User: The target is a PAS/PAC sensor hybrid histidine kinase from Caballeronia, possibly a single domain of it.

Target sequence: MVRVLVVDDEPAIADSLSIILKDAGYEVASAADGRSALAMATEWRPDIILSDLTMPRMGGEELLRRLKRTHALAHVPMIAMSALAPRAGLGFAGFLQKPFSILAMLKLIKKTAS

Starting antibody Fv: VH: QVQLQESGPGLVKPSETLSLTCTVSGGYIFYYYLSWVRQPPGKGLEWIGYILGSTLTNYNPSLKSRLTISVDMSKSQFSLTLSSATAADTAVYYCAREGDDLPAQVFAYWGQGTLVTVSS VL: DIVMTQSPLSLPVTPGEPASISCRSSQSLLDDFGDNLLAWYLQKPGQSPQLLIYLASNRLSGVPDRFSGSGSGTDFTLKISRVEAEDVGVYYCMQSLQLPYTFGQGTRLEIK

Model: The structures and binding effects that follow may be plausible, but all are computed, not measured.

User: Numbering each chain sequentially, how do heavy-chain Y31E and A108D together alter the interaction with the target?

Model: The predicted interaction is greatly enhanced, and this mutant becomes the parent. In CDR-H1, Y31 lies against the target's helical R35, S36 and A39, with a backbone hydrogen bond to R35. E31 keeps that bond, hydrogen-bonds to S36 and forms a salt bridge with the target's R57. Light-chain D32 also gains a salt bridge to the target's K68. An acid plausibly suits this arginine-rich patch, though position 108 in CDR-H3, which has no lasting contact either way, may contribute indirectly.

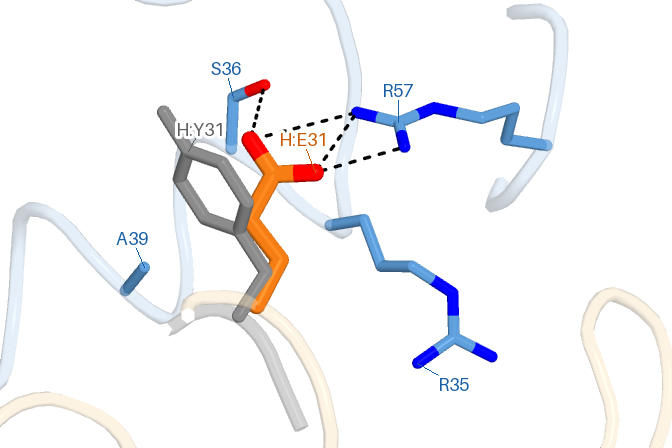
Heavy-chain Y31E, with the old side chain gray, the new one orange, and target R35, S36, A39 and R57 blue. Dashes in these pictures mark polar contacts in a single prediction; the description keeps to bonds found in a majority of the models.

User: Would heavy-chain Y32D likely compromise the binder's hold?

Model: Yes, the hold probably weakens, so the parent stays. Y32 in CDR-H1 rests against the target's R35, and aspartate replaces that contact with a salt bridge. Heavy-chain Y33 gains contact with the target's R66, but heavy-chain E31 loses its backbone bond to R35. The ring may support the arginine and the surrounding loop in a way that charge cannot.

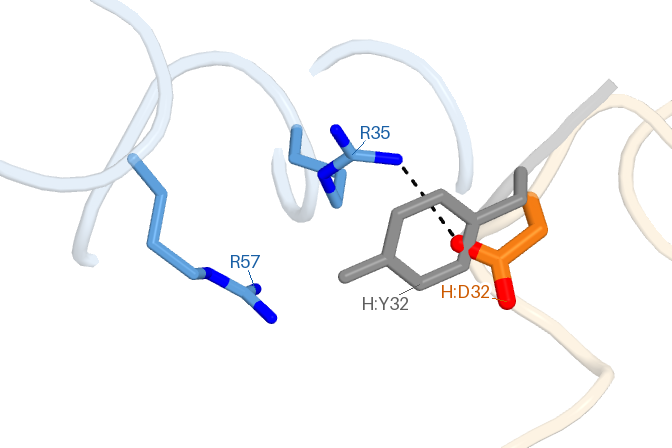
Heavy-chain Y32D with target R35 and R57.

User: Is binding enhanced by heavy-chain F30L with Y50L?

Model: No, predicted binding is greatly diminished, and neither swap is kept. F30 in CDR-H1 covers the target's A39 and E43, whereas leucine only grazes A39. In CDR-H2, Y50 brushes the target's T70 and leucine falls short. Both smaller side chains give up contact, so either could be responsible.

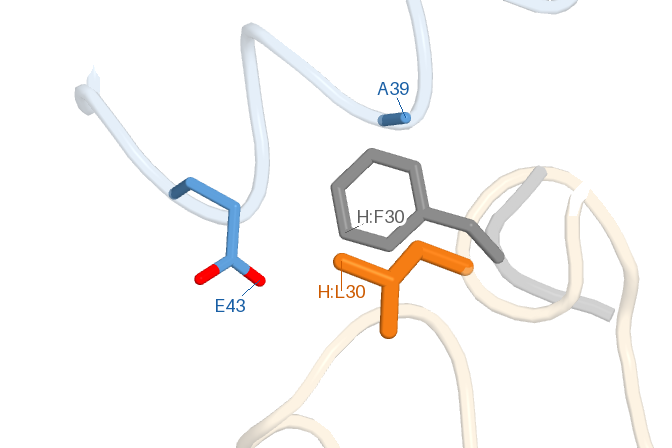
Heavy-chain F30L with target A39 and E43.

User: What do heavy-chain Y32N and G53Q do to the interaction?

Model: The computed interaction is much poorer, and the parent stands. The mutant cannot be placed reliably on the target, so its contacts are unknown. It removes the ring beside the target's R35 and adds a side chain where G53 of CDR-H2 skims the target's T42 and E43, possibly crowding that helix.

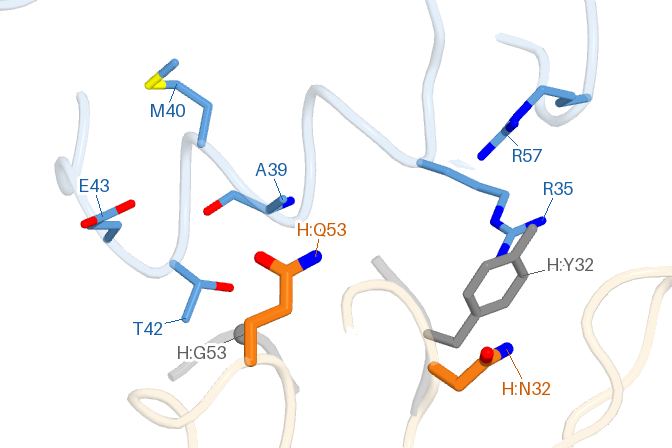
Heavy-chain G53Q and Y32N with target R35, A39, M40, T42, E43 and R57.

User: Is heavy-chain F107I likely to loosen the hold?

Model: Unlikely; the hold is predicted to tighten, making this the new parent. Neither side chain at this CDR-H3 position makes sustained contact with the target. Nearby, however, heavy-chain A104 gains a backbone hydrogen bond to the target's E62, and heavy-chain Q105 bonds to its R69. Light-chain F33 also meets the target's K68. Isoleucine may let the loop settle differently.

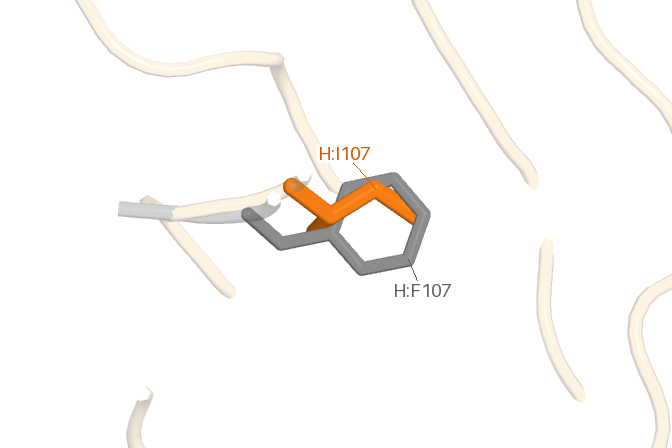
Heavy-chain F107I, with no target residue near enough to draw.

User: Does heavy-chain D100S enhance binding?

Model: No, expected binding falls sharply, and the swap is dropped. D100 in CDR-H3 has a backbone hydrogen bond to the target's R35. Serine could in principle keep it, yet no dependable bound arrangement emerges. The aspartate may shape the loop or complement the positive surface nearby.

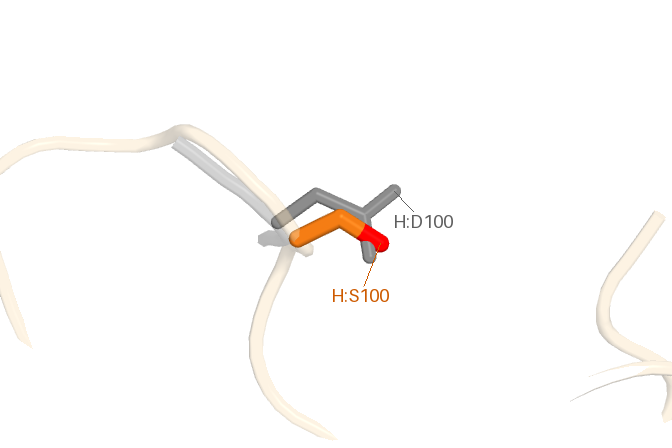
Heavy-chain D100S, with no target residue within drawing range.

User: How does heavy-chain E31Y alter the interaction?

Model: The modelled interaction is diminished, so E31 stays. Tyrosine retains the backbone bond to the target's R35 and the contacts with R35, S36 and A39, but loses the salt bridge to R57. This reversal isolates position 31 and suggests that its charge accounts for at least part of the first mutant's gain.

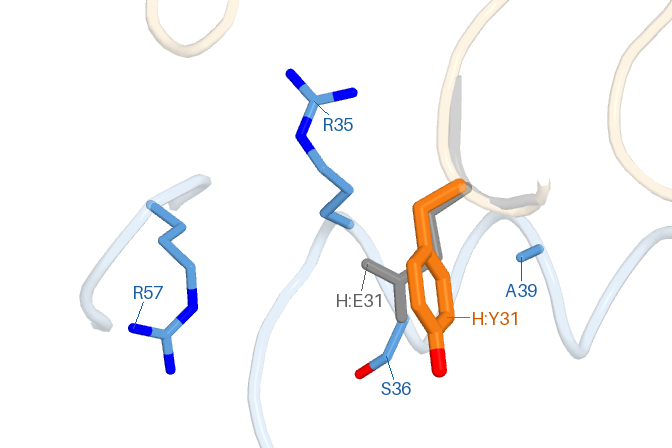
Heavy-chain E31Y with target R35, S36, A39 and R57.

User: Would heavy-chain T55P with light-chain L97D compromise the hold?

Model: Yes, the prediction is far weaker, and both are discarded. In the parent, T55 of CDR-H2 lightly touches the target's T42, E43 and R45, while L97 of CDR-L3 grazes its R69. The mutant's placement is too uncertain to show whether aspartate pairs with that arginine. Proline could distort CDR-H2, but the effects cannot be separated.

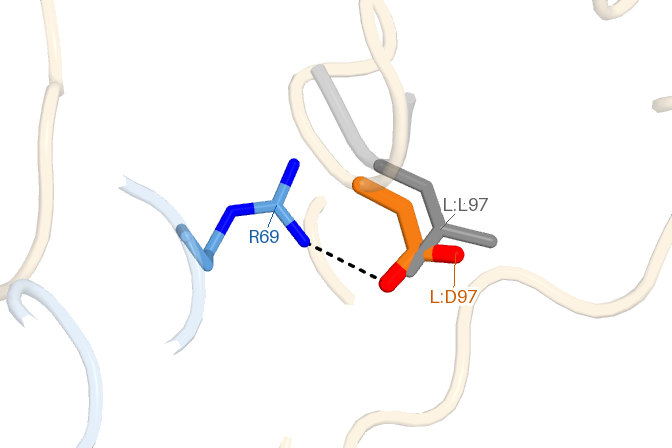
Light-chain L97D with target R69.

User: Is binding enhanced by heavy-chain E31F plus A104Q?

Model: No, it is predicted to be much weaker, leaving the parent unchanged. Phenylalanine cannot form E31's salt bridge with the target's R57. Glutamine adds bulk where A104 sits against the target's R65 and bonds through its backbone to E62. Either might matter, but there is no trustworthy model of this complex.

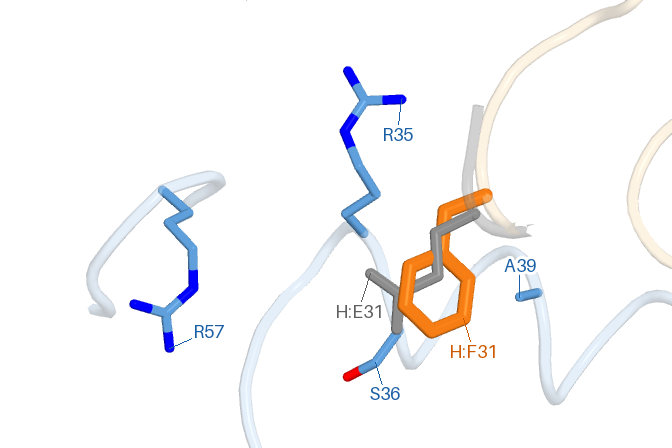
Heavy-chain E31F with target R35, S36, A39 and R57.

User: State how heavy-chain Y28S with light-chain L55P alters the interaction.

Model: The predicted interaction is enhanced, and both swaps join the parent. Neither position, in CDR-H1 and CDR-L2 respectively, holds a contact before or after. The visible change surrounds the target's R69, which loses its bond to heavy-chain Q105 but nestles against heavy-chain A104 and gains backbone hydrogen bonds from A104 and light-chain L97. The benefit looks indirect and cannot be assigned to one swap.

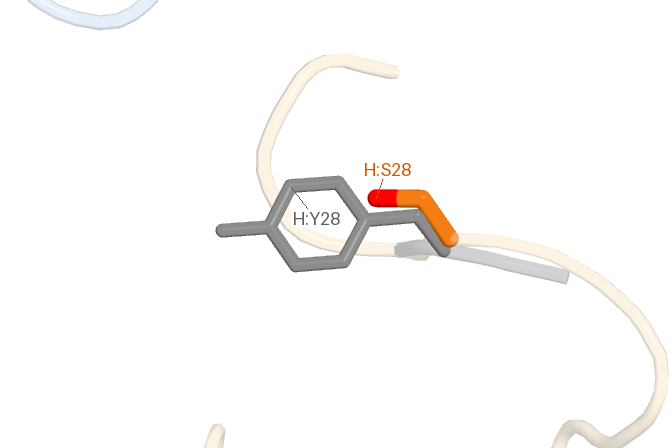
Heavy-chain Y28S, with no target residue close enough to show.

User: Would heavy-chain L56F with light-chain D32S weaken the hold?

Model: Unlikely; the predicted hold stays about the same, and the parent is retained. At CDR-H2 position 56, phenylalanine keeps leucine's contacts with the target's T42 and T70, trading L73 for H71 and A72. In CDR-L1, serine gives up D32's salt bridge to the target's K68 and just brushes L90. Heavy-chain A104 loses contact with the target's R65 and shifts a backbone bond from R69 to R66. The swaps may be individually harmless or may offset each other.

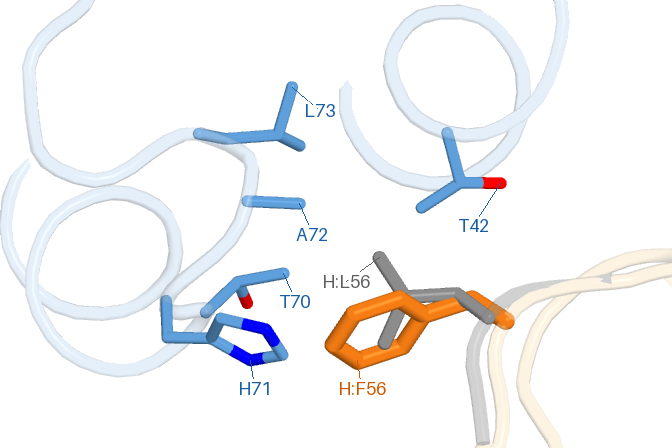
Heavy-chain L56F with target T42, T70, H71, A72 and L73.

User: Do heavy-chain G53Y and light-chain F33Y enhance binding?

Model: No, computed binding is greatly diminished, and neither is adopted. Y53 reaches the target's L38, A39 and T42, but heavy-chain F30 loses contact with its E43, E31 with its S36, and S54 loses a backbone bond to E43. In CDR-L1, F33 lies among the target's E61, L64, R65, K68 and L90. Tyrosine hydrogen-bonds to the R65 backbone but lets go of E61, L64 and K68. Both additions seem to displace existing contacts.

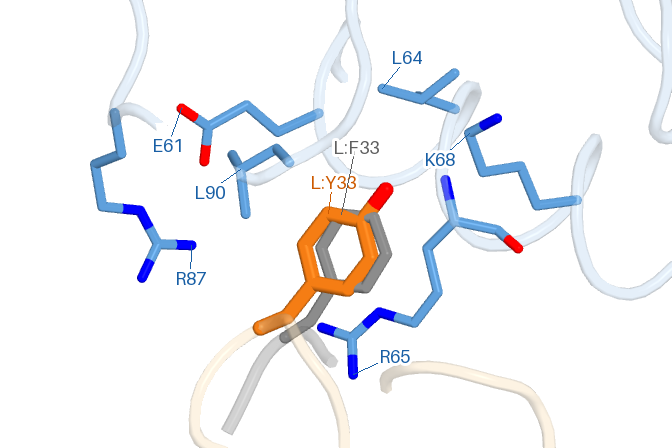
Light-chain F33Y with target E61, L64, R65, K68, R87 and L90.

User: How do heavy-chain D101M and light-chain D31G change the interaction?

Model: It is predicted to suffer greatly, so the parent remains. D101 in CDR-H3 sits at the fringe of the target's R57, and D31 in CDR-L1 forms a salt bridge with its R65. The mutant has no reliable placement, but removing acids that face arginines plausibly costs electrostatic attraction.

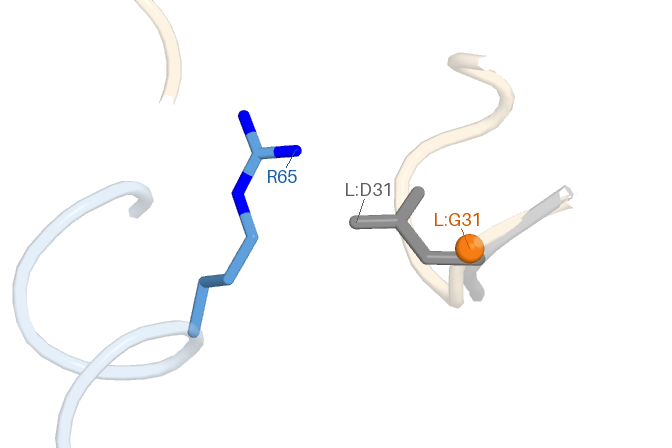
Light-chain D31G, laid onto the parent's pose, with target R65.

User: Would heavy-chain G53R with light-chain F33Y compromise the hold?

Model: Yes, probably severely, and the pair is set aside. R53 forms a salt bridge with the target's E43, but heavy-chain F30 leaves A39 and E43, and heavy-chain S54 again loses its backbone bond. Light-chain Y33 repeats its bond to the target's R65 backbone and its narrower contacts, now also losing the backbone bond to R87. Since these swaps are never tested alone, the blame remains shared.

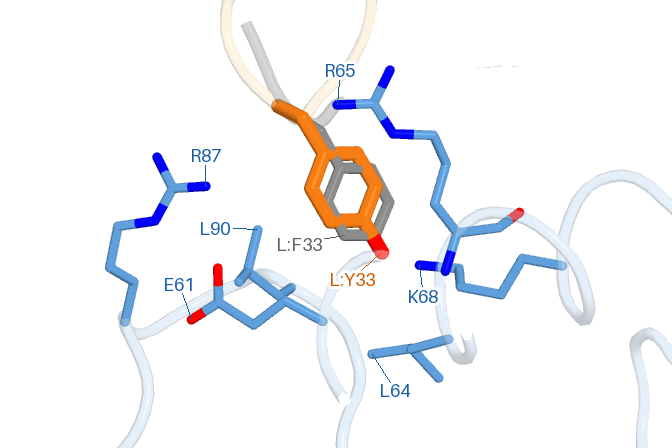
Light-chain F33Y with target E61, L64, R65, K68, R87 and L90.

User: Is binding enhanced by heavy-chain A104Q alone?

Model: No, predicted binding is diminished, and alanine stays. Glutamine keeps the contacts with the target's E62, R65 and R69, moves a backbone bond from R69 to R66, and bonds to the R65 backbone. Heavy-chain E31 and T55 gain hydrogen bonds to the target's S36 and T42. However, E31 loses its backbone bond to R35, and light-chain F33 loses the target's K68 and R87. The longer side chain may nudge the whole binder out of position.

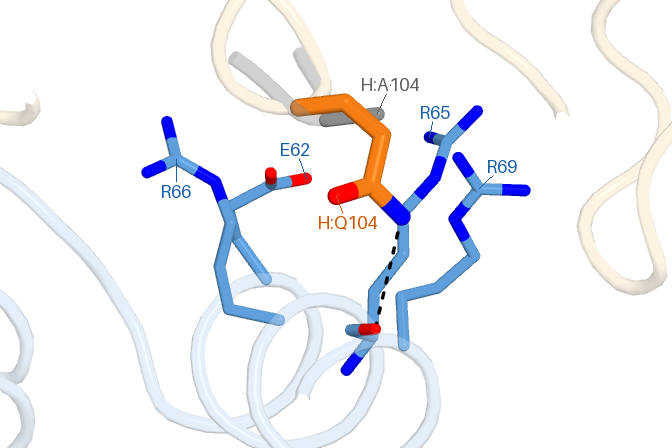
Heavy-chain A104Q with target E62, R65, R66 and R69.

User: What does heavy-chain Y32L do to the interaction?

Model: The modelled interaction is greatly diminished, and tyrosine is kept. Leucine scarcely reaches the target's R35. Heavy-chain D100 gains a salt bridge to R35 and A104 a backbone bond to the target's R66. Yet heavy-chain E31 loses its backbone bond to R35 and its contact with A39, while heavy-chain Y33 loses its bond to the target's T70. As with aspartate, removing the ring appears to unsettle CDR-H1.

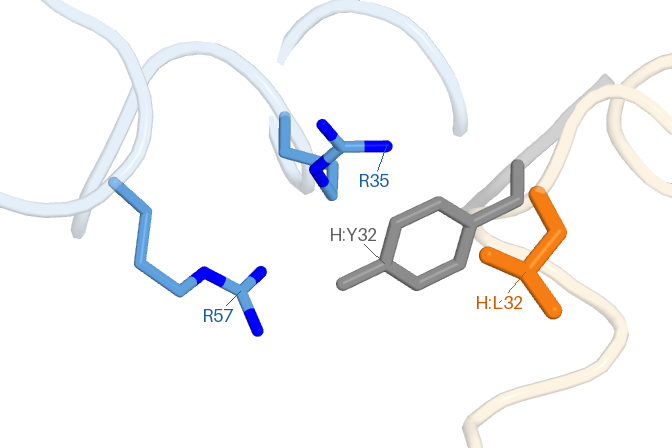
Heavy-chain Y32L with target R35 and R57.

User: Would heavy-chain F30M with E98Y likely compromise the hold?

Model: Yes, the expected hold is far weaker, and the parent stands. Methionine replaces the ring over the target's A39 and E43, while tyrosine removes the CDR-H3 charge that bridges its R35 and R66. Either loss could be costly, though the complex is too uncertain to say which.

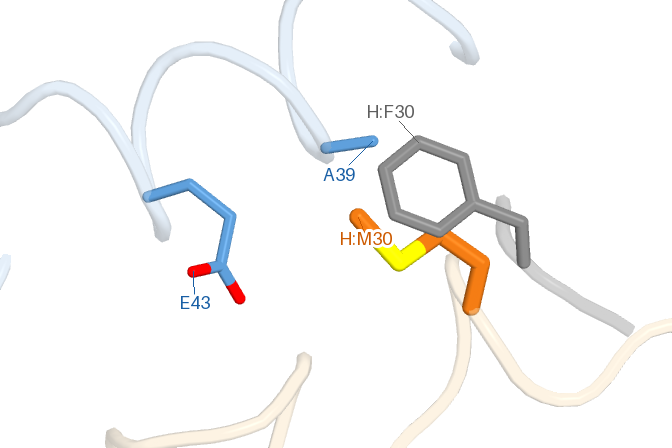
Heavy-chain F30M with target A39 and E43.

User: Which design is best overall?

Model: The current parent, with heavy-chain Y28S, Y31E, F107I and A108D and light-chain L55P. It is predicted to bind far better than the start, with a confidently modelled interface.

Its sequence: VH: QVQLQESGPGLVKPSETLSLTCTVSGGSIFEYYLSWVRQPPGKGLEWIGYILGSTLTNYNPSLKSRLTISVDMSKSQFSLTLSSATAADTAVYYCAREGDDLPAQVIDYWGQGTLVTVSS VL: DIVMTQSPLSLPVTPGEPASISCRSSQSLLDDFGDNLLAWYLQKPGQSPQLLIYPASNRLSGVPDRFSGSGSGTDFTLKISRVEAEDVGVYYCMQSLQLPYTFGQGTRLEIK

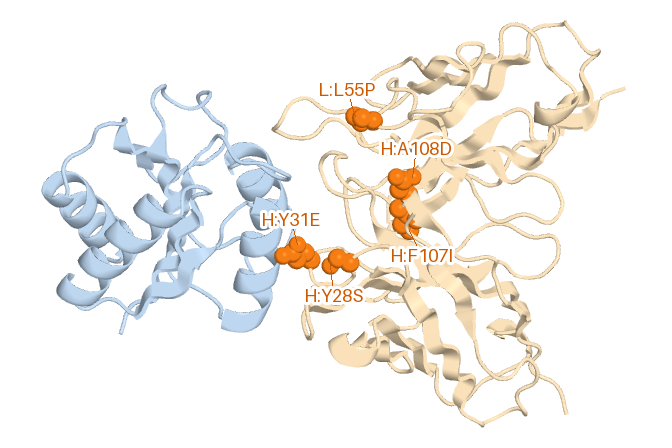
The final complex, with the target pale blue, the binder pale orange, and side chains that differ from the start as orange spheres.

User: What does this target want from a binder?

Model: The predictions favor acids facing its basic surface. Heavy-chain E31 pairs with the target's R57 and E98 with R35 and R66, while light-chain D31 and D35 meet R65. Single swaps support keeping heavy-chain E31 and D100, whereas light-chain D32, facing K68, may be dispensable.

They also favor aromatic rings, most clearly heavy-chain Y32 against the target's R35. With less direct evidence, that extends to heavy-chain F30 over A39 and E43, and light-chain F33 around L64, R65 and L90. Heavy-chain Y33, L52 and L56 cover the target's L38, T42 and T70, and heavy-chain S54 hydrogen-bonds to E43.

Small residues appear preferable at heavy-chain 104 and probably 53, close to the target's helices. Positions without direct contact, such as heavy-chain 107, can help, apparently by adjusting the loops. The predictions argue against gaining a salt bridge or hydrogen bond at the cost of established packing and backbone bonds.